# Mutating a minibinder against a Bacteroidota protein tyrosine phosphatase

The target is a protein tyrosine phosphatase from Bacteroidota, or possibly one domain of it.

Target sequence: MKKILVLCTGNSCRSQILEGWLKALSNGDYLVFSAGVEAHGINKDAVYYMNEAGIDLSNHTSDLIEKYYDVKFDLFVTVCDSAKESCPIVPNSAKVLHRNIDDPSKAQDKPSAFIRAILELKKLAEELDQIIRN

Starting binder sequence: MLKIRMKREDDENYVIFSVQIENEDGTYRRVFIAFEKKDGYYEILRLFRLNGKKLSEKEIEEIEKEALKELKQ

All structures here are generated by a model, and all effects on binding are predicted from them rather than measured.

## Step 1: R46->E

The binder mutation R46->E lowers predicted affinity and is discarded. R46, on strand 4, rests against target A53, whereas the glutamate variant cannot be placed reliably on the target. The shorter side chain or the reversed charge may be responsible.

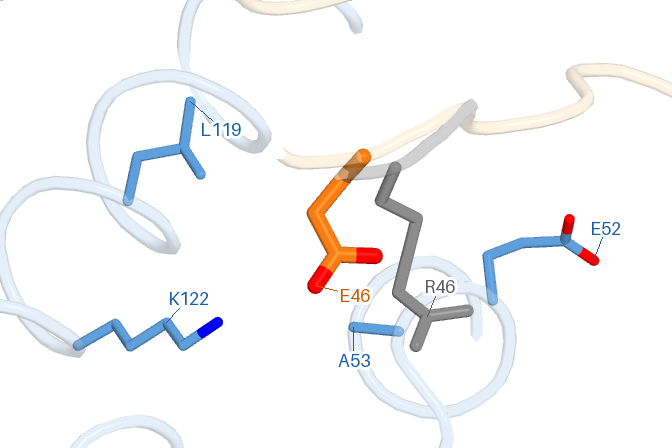
R46->E beside target E52, A53, L119 and K122, with the old side chain in gray, the new one in orange and target residues in blue. Here and below, any dashes link polar atoms that lie close in one sampled model; the text goes by what most predictions agree on, which may be fewer bonds.

## Step 2: E36->Y

E36->Y is computed to be unfavorable, so the glutamate stays. From strand 3, E36 forms a salt bridge with target K123. Neutral tyrosine cannot replace that charge pairing, a plausible reason for the decline, although the variant's binding geometry is uncertain.

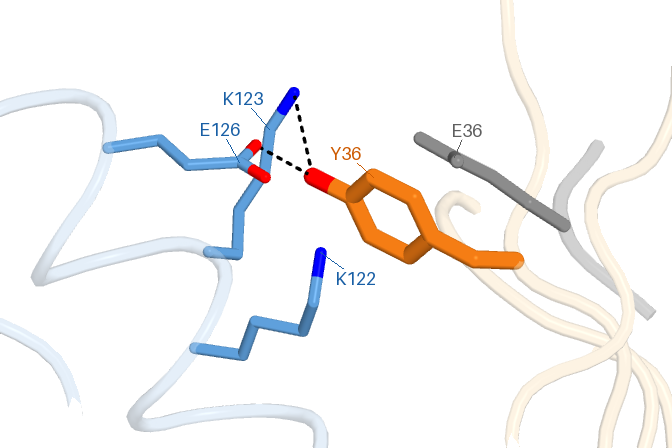
E36->Y with target K122, K123 and E126.

## Step 3: D11->Y + F32->L

With D11->Y + F32->L, predicted affinity falls sharply, and neither mutation is kept. Binder D11 lies in a loop with no steady partner, while F32, on strand 3, covers target S112 and I115. Leucine may cover them less well, but no dependable complex emerges, and the two effects cannot be separated.

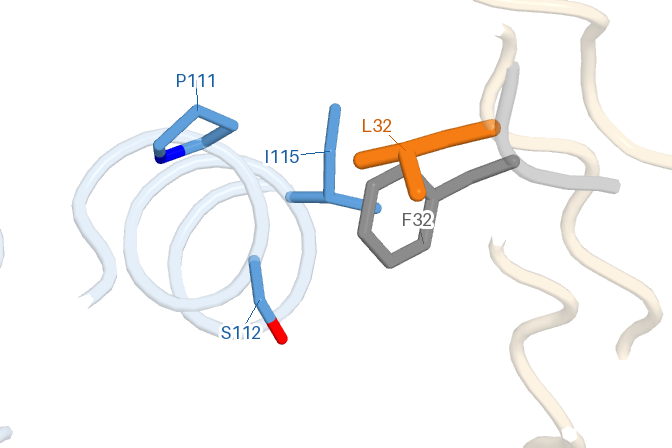
F32->L near target P111, S112 and I115.

## Step 4: Y14->F

Y14->F leaves predicted affinity about the same and is not adopted. On strand 2, Y14 lies against target L119 and K123 and hydrogen-bonds to the L119 backbone. Phenylalanine keeps the packing but loses the bond, while binder R46 gains one to the backbone of target A53. The hydroxyl appears dispensable here.

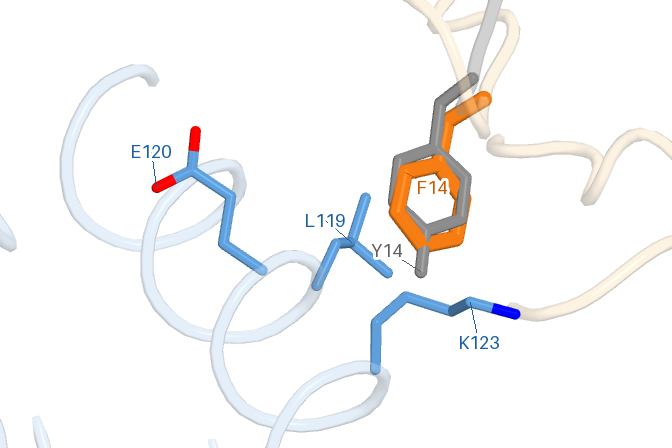
Y14->F alongside target L119, E120 and K123.

## Step 5: Y14->F + F32->H + Q73->K

The combination Y14->F + F32->H + Q73->K ranks worse and is set aside. Its placement on the target is unresolved. Since Y14->F alone is neutral and binder loop residue Q73 has no steady contact, suspicion falls on the more polar histidine replacing the ring that meets target S112 and I115. This step does not isolate that mutation, however.

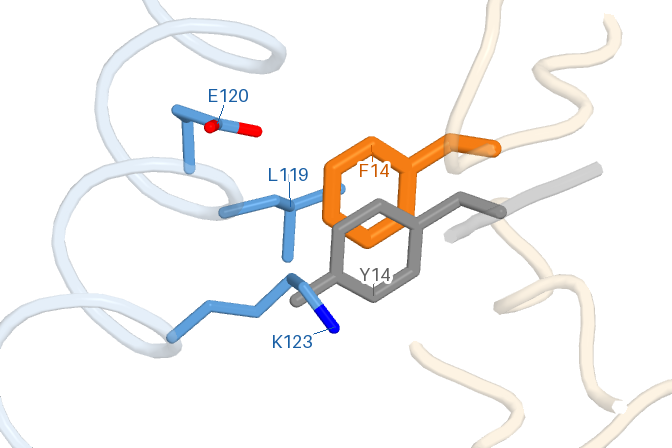
The Y14->F site with target L119, E120 and K123.

## Step 6: N13->D + Y14->R + R49->I

Predicted affinity is far lower for N13->D + Y14->R + R49->I, and the working design stands. Before mutation, binder loop residue N13 and its neighbor Y14 both touch target K123. R49, on strand 4, forms a salt bridge with target E52 and backbone hydrogen bonds with target Y48 and E52.

The variant has no trustworthy bound structure. Isoleucine cannot form the salt bridge, and arginine at position 14 may repel K123, but the share of each mutation is unknown.

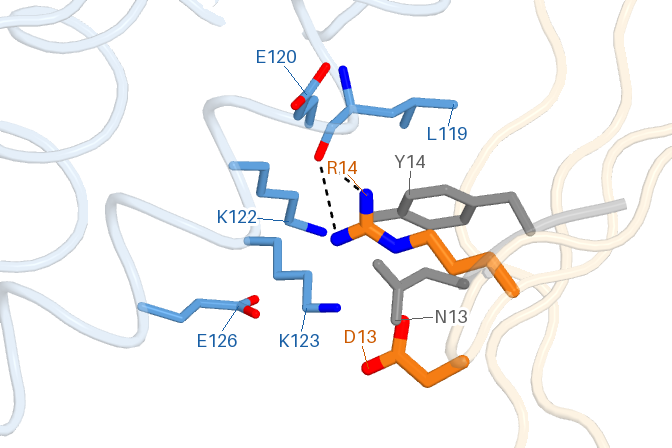
N13->D + Y14->R among target L119, E120, K122, K123 and E126.

## Step 7: N51->E

N51->E is computed to be neutral and is not retained. Neither side chain engages the target steadily from this binder loop, which fits the indifference to charge.

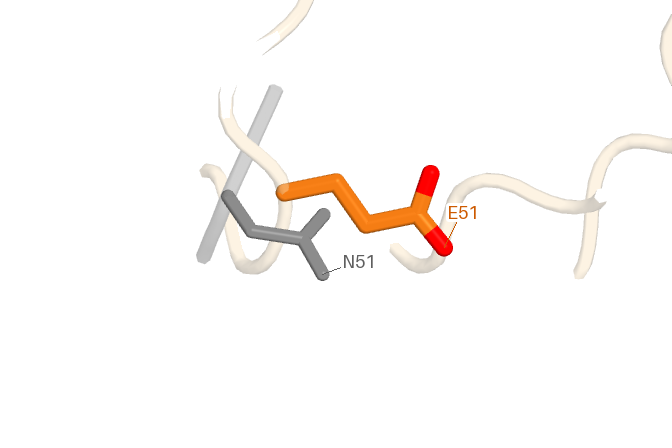
N51->E, with no target residue near enough to be drawn.

## Step 8: Y14->V + E36->Y + R46->Y

Y14->V + E36->Y + R46->Y ranks far worse and is dropped. The mutations remove the ring against target L119 and K123, the charge paired with K123, and the arginine against target A53. No reliable arrangement shows what replaces these contacts. E36->Y is unfavorable alone, and the larger loss suggests a further cost from one or both of its companions.

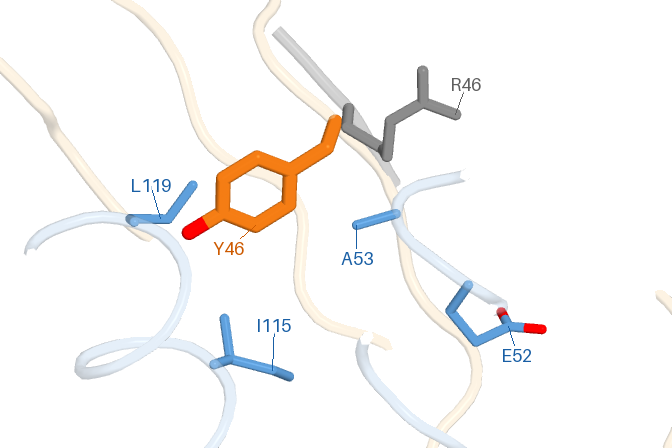
R46->Y, with the variant overlaid on the working design's pose, near target E52, A53, I115 and L119.

## Step 9: N13->E + F32->K

Predicted affinity holds roughly steady under N13->E + F32->K, so the working design is unchanged. E13 turns a packing contact with target K123 into a salt bridge. K32 lies along target P111, S112 and I115 and hydrogen-bonds to S112, suggesting that lysine's hydrocarbon stem can partly stand in for a ring.

Elsewhere, binder D11 pairs with target R116, and binder E9 hydrogen-bonds to S112 but approaches the like charge of target D109. Binder I16 loses touch with target L119. These gains and losses may cancel.

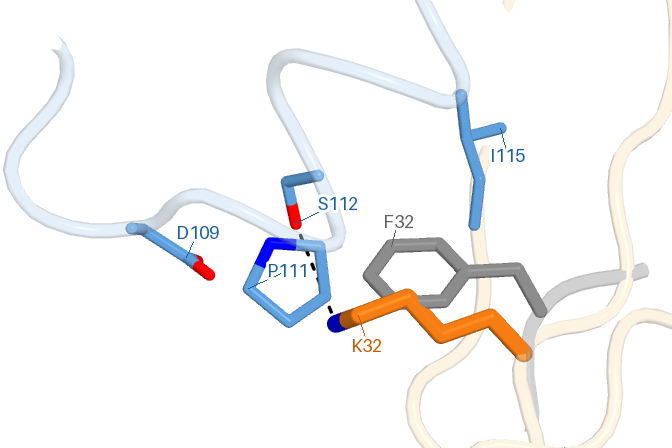
F32->K with target D109, P111, S112 and I115.

## Step 10: A34->L + E36->D

A34->L + E36->D is computed to be unfavorable, and neither is carried forward. On strand 3, A34 only grazes target L119, while E36 pairs with target K123. Leucine might crowd the first site, or the shorter aspartate might fall short of the lysine. The modelled complex is too uncertain to decide.

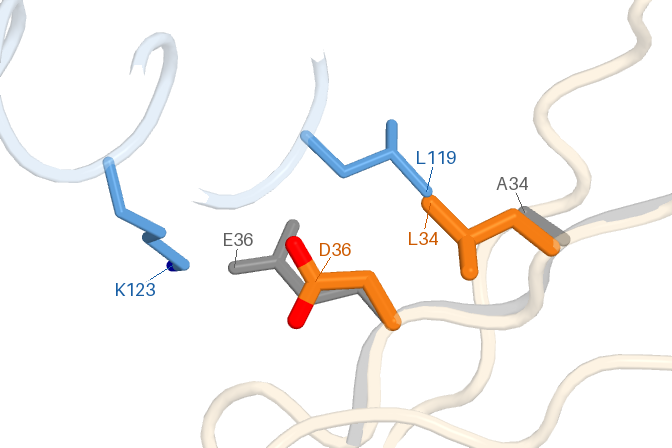
A34->L + E36->D, superimposed on the working design's pose, beside target L119 and K123.

## Step 11: D11->W

D11->W ranks about level with the working design and is left out. Unlike aspartate, tryptophan reaches from the loop to target R116 and L119, but binder I16 gives up its contact with L119. The ring seems to trade one contact for another without net benefit.

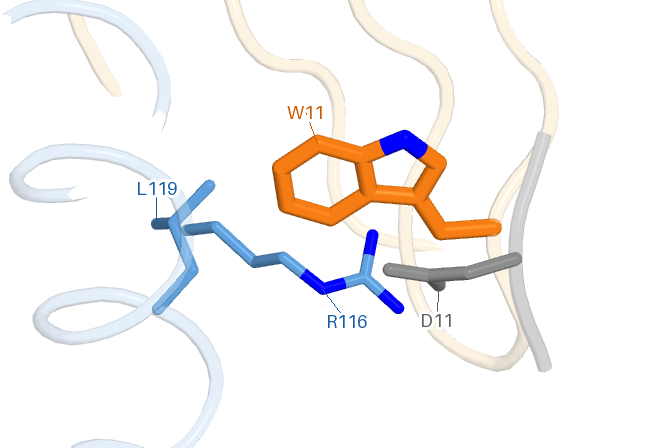
D11->W next to target R116 and L119.

## Step 12: V19->I + L45->F + N51->E

Predicted affinity rises with V19->I + L45->F + N51->E, and all three enter the working design. On strand 4, L45 scarcely reaches target L119, whereas F45 settles against target W21, L119 and K122. Binder positions 19, on strand 2, and 51 make no steady contact before or after. Better coverage of a largely nonpolar patch is the likeliest explanation, although L45->F is not tested alone.

Nearby, binder F32 gains contact with target R116, binder A34 meets L119, and binder E36 adds a salt bridge to K122. Binder R49 loses its backbone hydrogen bonds to target Y48 and E52.

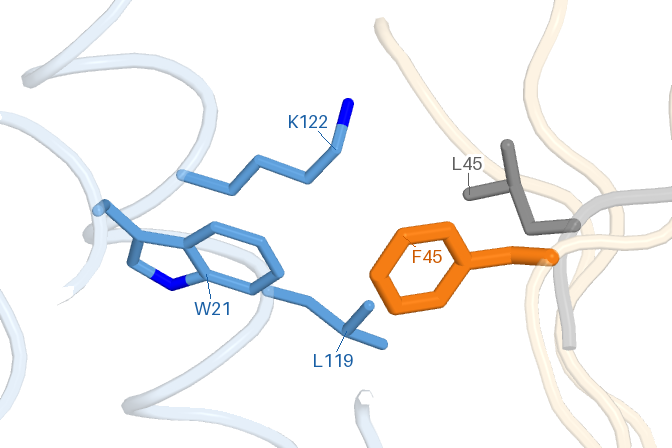
L45->F with target W21, L119 and K122.

## Step 13: L50->V

L50->V gives a far higher predicted affinity and joins the working design. In this binder loop, leucine touches target P111 and I115, while valine touches only P111. Neighboring binder R49 recovers its backbone hydrogen bonds to target Y48 and E52 and also rests against E52, while binder F32 releases target R116. The smaller side chain may let the backbone seat properly, which would outweigh the lost packing.

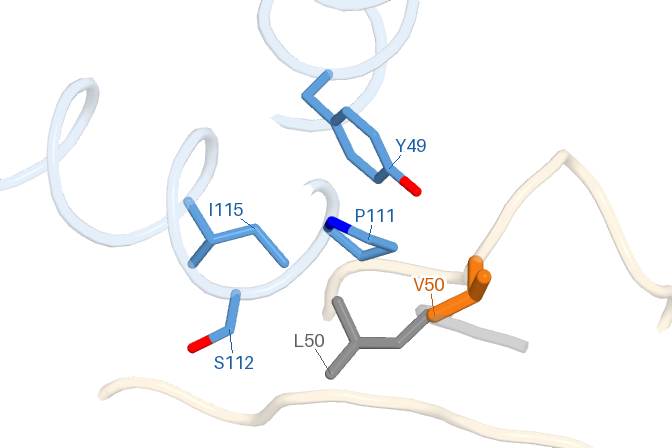
L50->V amid target Y49, P111, S112 and I115.

## Step 14: F32->L + E51->N

Under F32->L + E51->N, predicted affinity falls, and the pair is rejected. L32 still meets target S112 and I115, and N51 removes a like-charge approach between binder E51 and target D45. However, binder Y14 loses its hydrogen bond to target L119, and binder R49 its packing against target E52. Since the exchange at position 51 is neutral in step 7, leucine is the likelier cause, consistent with step 3 but again not isolated.

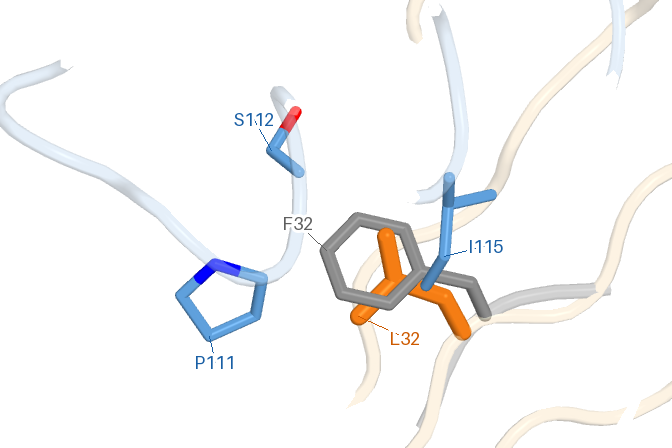
F32->L facing target P111, S112 and I115.

## Step 15: Y14->F + K53->A

Y14->F + K53->A is computed to be favorable, and both mutations are kept. F14 preserves the packing against target L119 and K123 without the hydrogen bond. Binder loop position 53 has no steady contact with either side chain, yet binder E51 no longer sits close to target D45.

Given the neutral result in step 4, an indirect loop adjustment through K53->A is plausible. The surrounding design has changed since then, so either mutation could contribute.

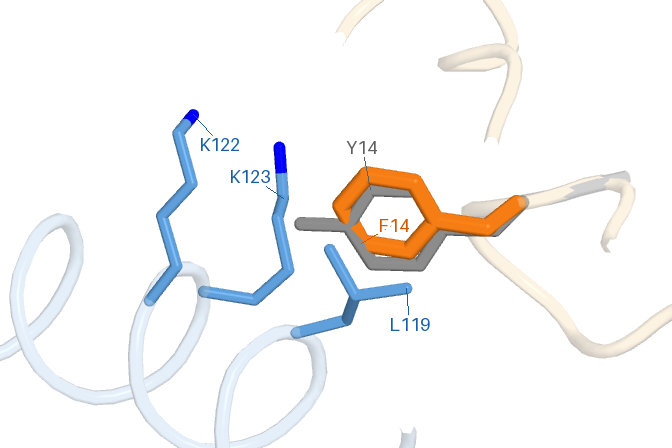
Y14->F beside target L119, K122 and K123.

## Step 16: N13->E + Q20->L

N13->E + Q20->L ranks worse and is not taken up. Binder position 20, on strand 2, has no steady target contact in either form. E13 still touches target K123 but lies near target E126, and binder E36 loses its salt bridge to K123. Acidic groups may be crowding this lysine. Any such penalty depends on context, since E13 forms a salt bridge in the neutral pair of step 9.

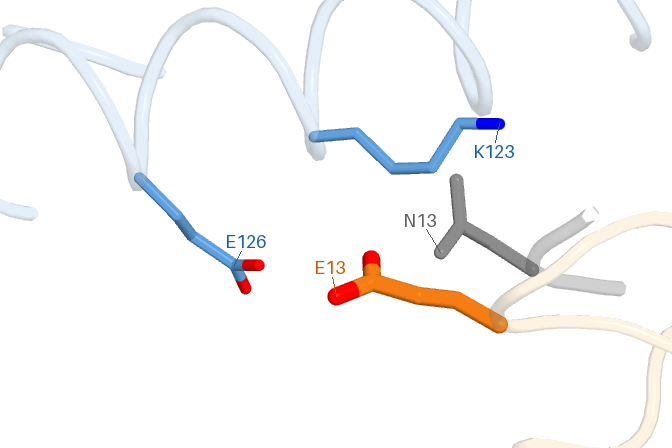
N13->E with target K123 and E126.

## Step 17: V50->Y

Predicted affinity is lower with V50->Y, so valine remains. Both side chains touch target P111, and the contacts do not explain the difference. Together with step 13, the result suggests a preference for a compact residue.

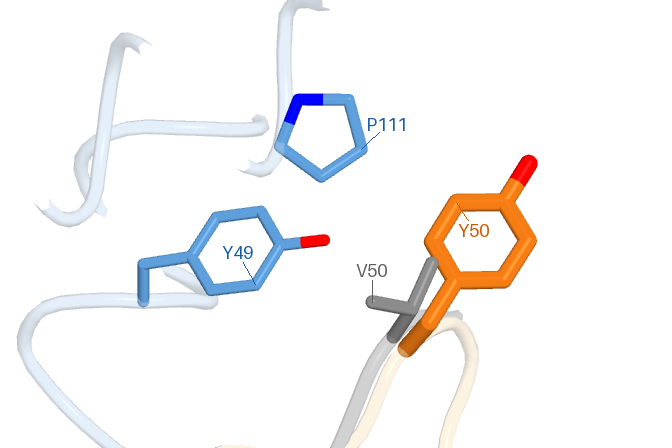
V50->Y near target Y49 and P111.

## The final design: Y14->F + V19->I + L45->F + L50->V + N51->E + K53->A

The best design is the one reached in step 15. It ranks far better than the start, and its interface is predicted with confidence.

Final binder sequence: MLKIRMKREDDENFVIFSIQIENEDGTYRRVFIAFEKKDGYYEIFRLFRVEGAKLSEKEIEEIEKEALKELKQ

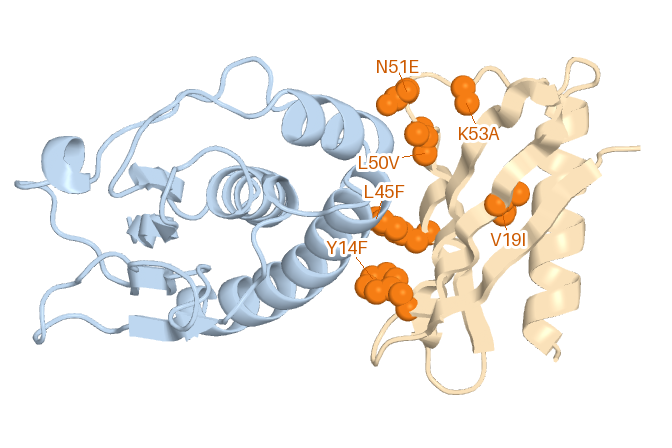
The whole final complex, with the target in pale blue, the binder in pale orange and side chains that differ from the start as orange spheres.

## What this target wants from a binder

The predictions favor a sheet that lays nonpolar side chains across the target's helices. Binder F14, I16, A34 and F45 surround target L119, with F45 extending to W21, while binder F32 and F48 cover target I115. The ring at position 14 needs no hydroxyl. At position 50, compact valine is preferred to leucine or tyrosine, and it accompanies backbone hydrogen bonds from binder R49 to target Y48 and E52.

Complementary charges border this core. Binder E9 pairs with target R116, binder R30 with target D109, binder E36 with target K122 and K123, and binder R49 with target E52. Binder R46 hydrogen-bonds to the backbone of target A53.

The predictions disfavor glutamate at binder position 46 and tyrosine at 36. Less directly, combined mutations argue against leucine or histidine at 32, loss of the ring at 14, and extra negative charge near target E126. Added bulk that merely displaces an existing contact brings no computed gain.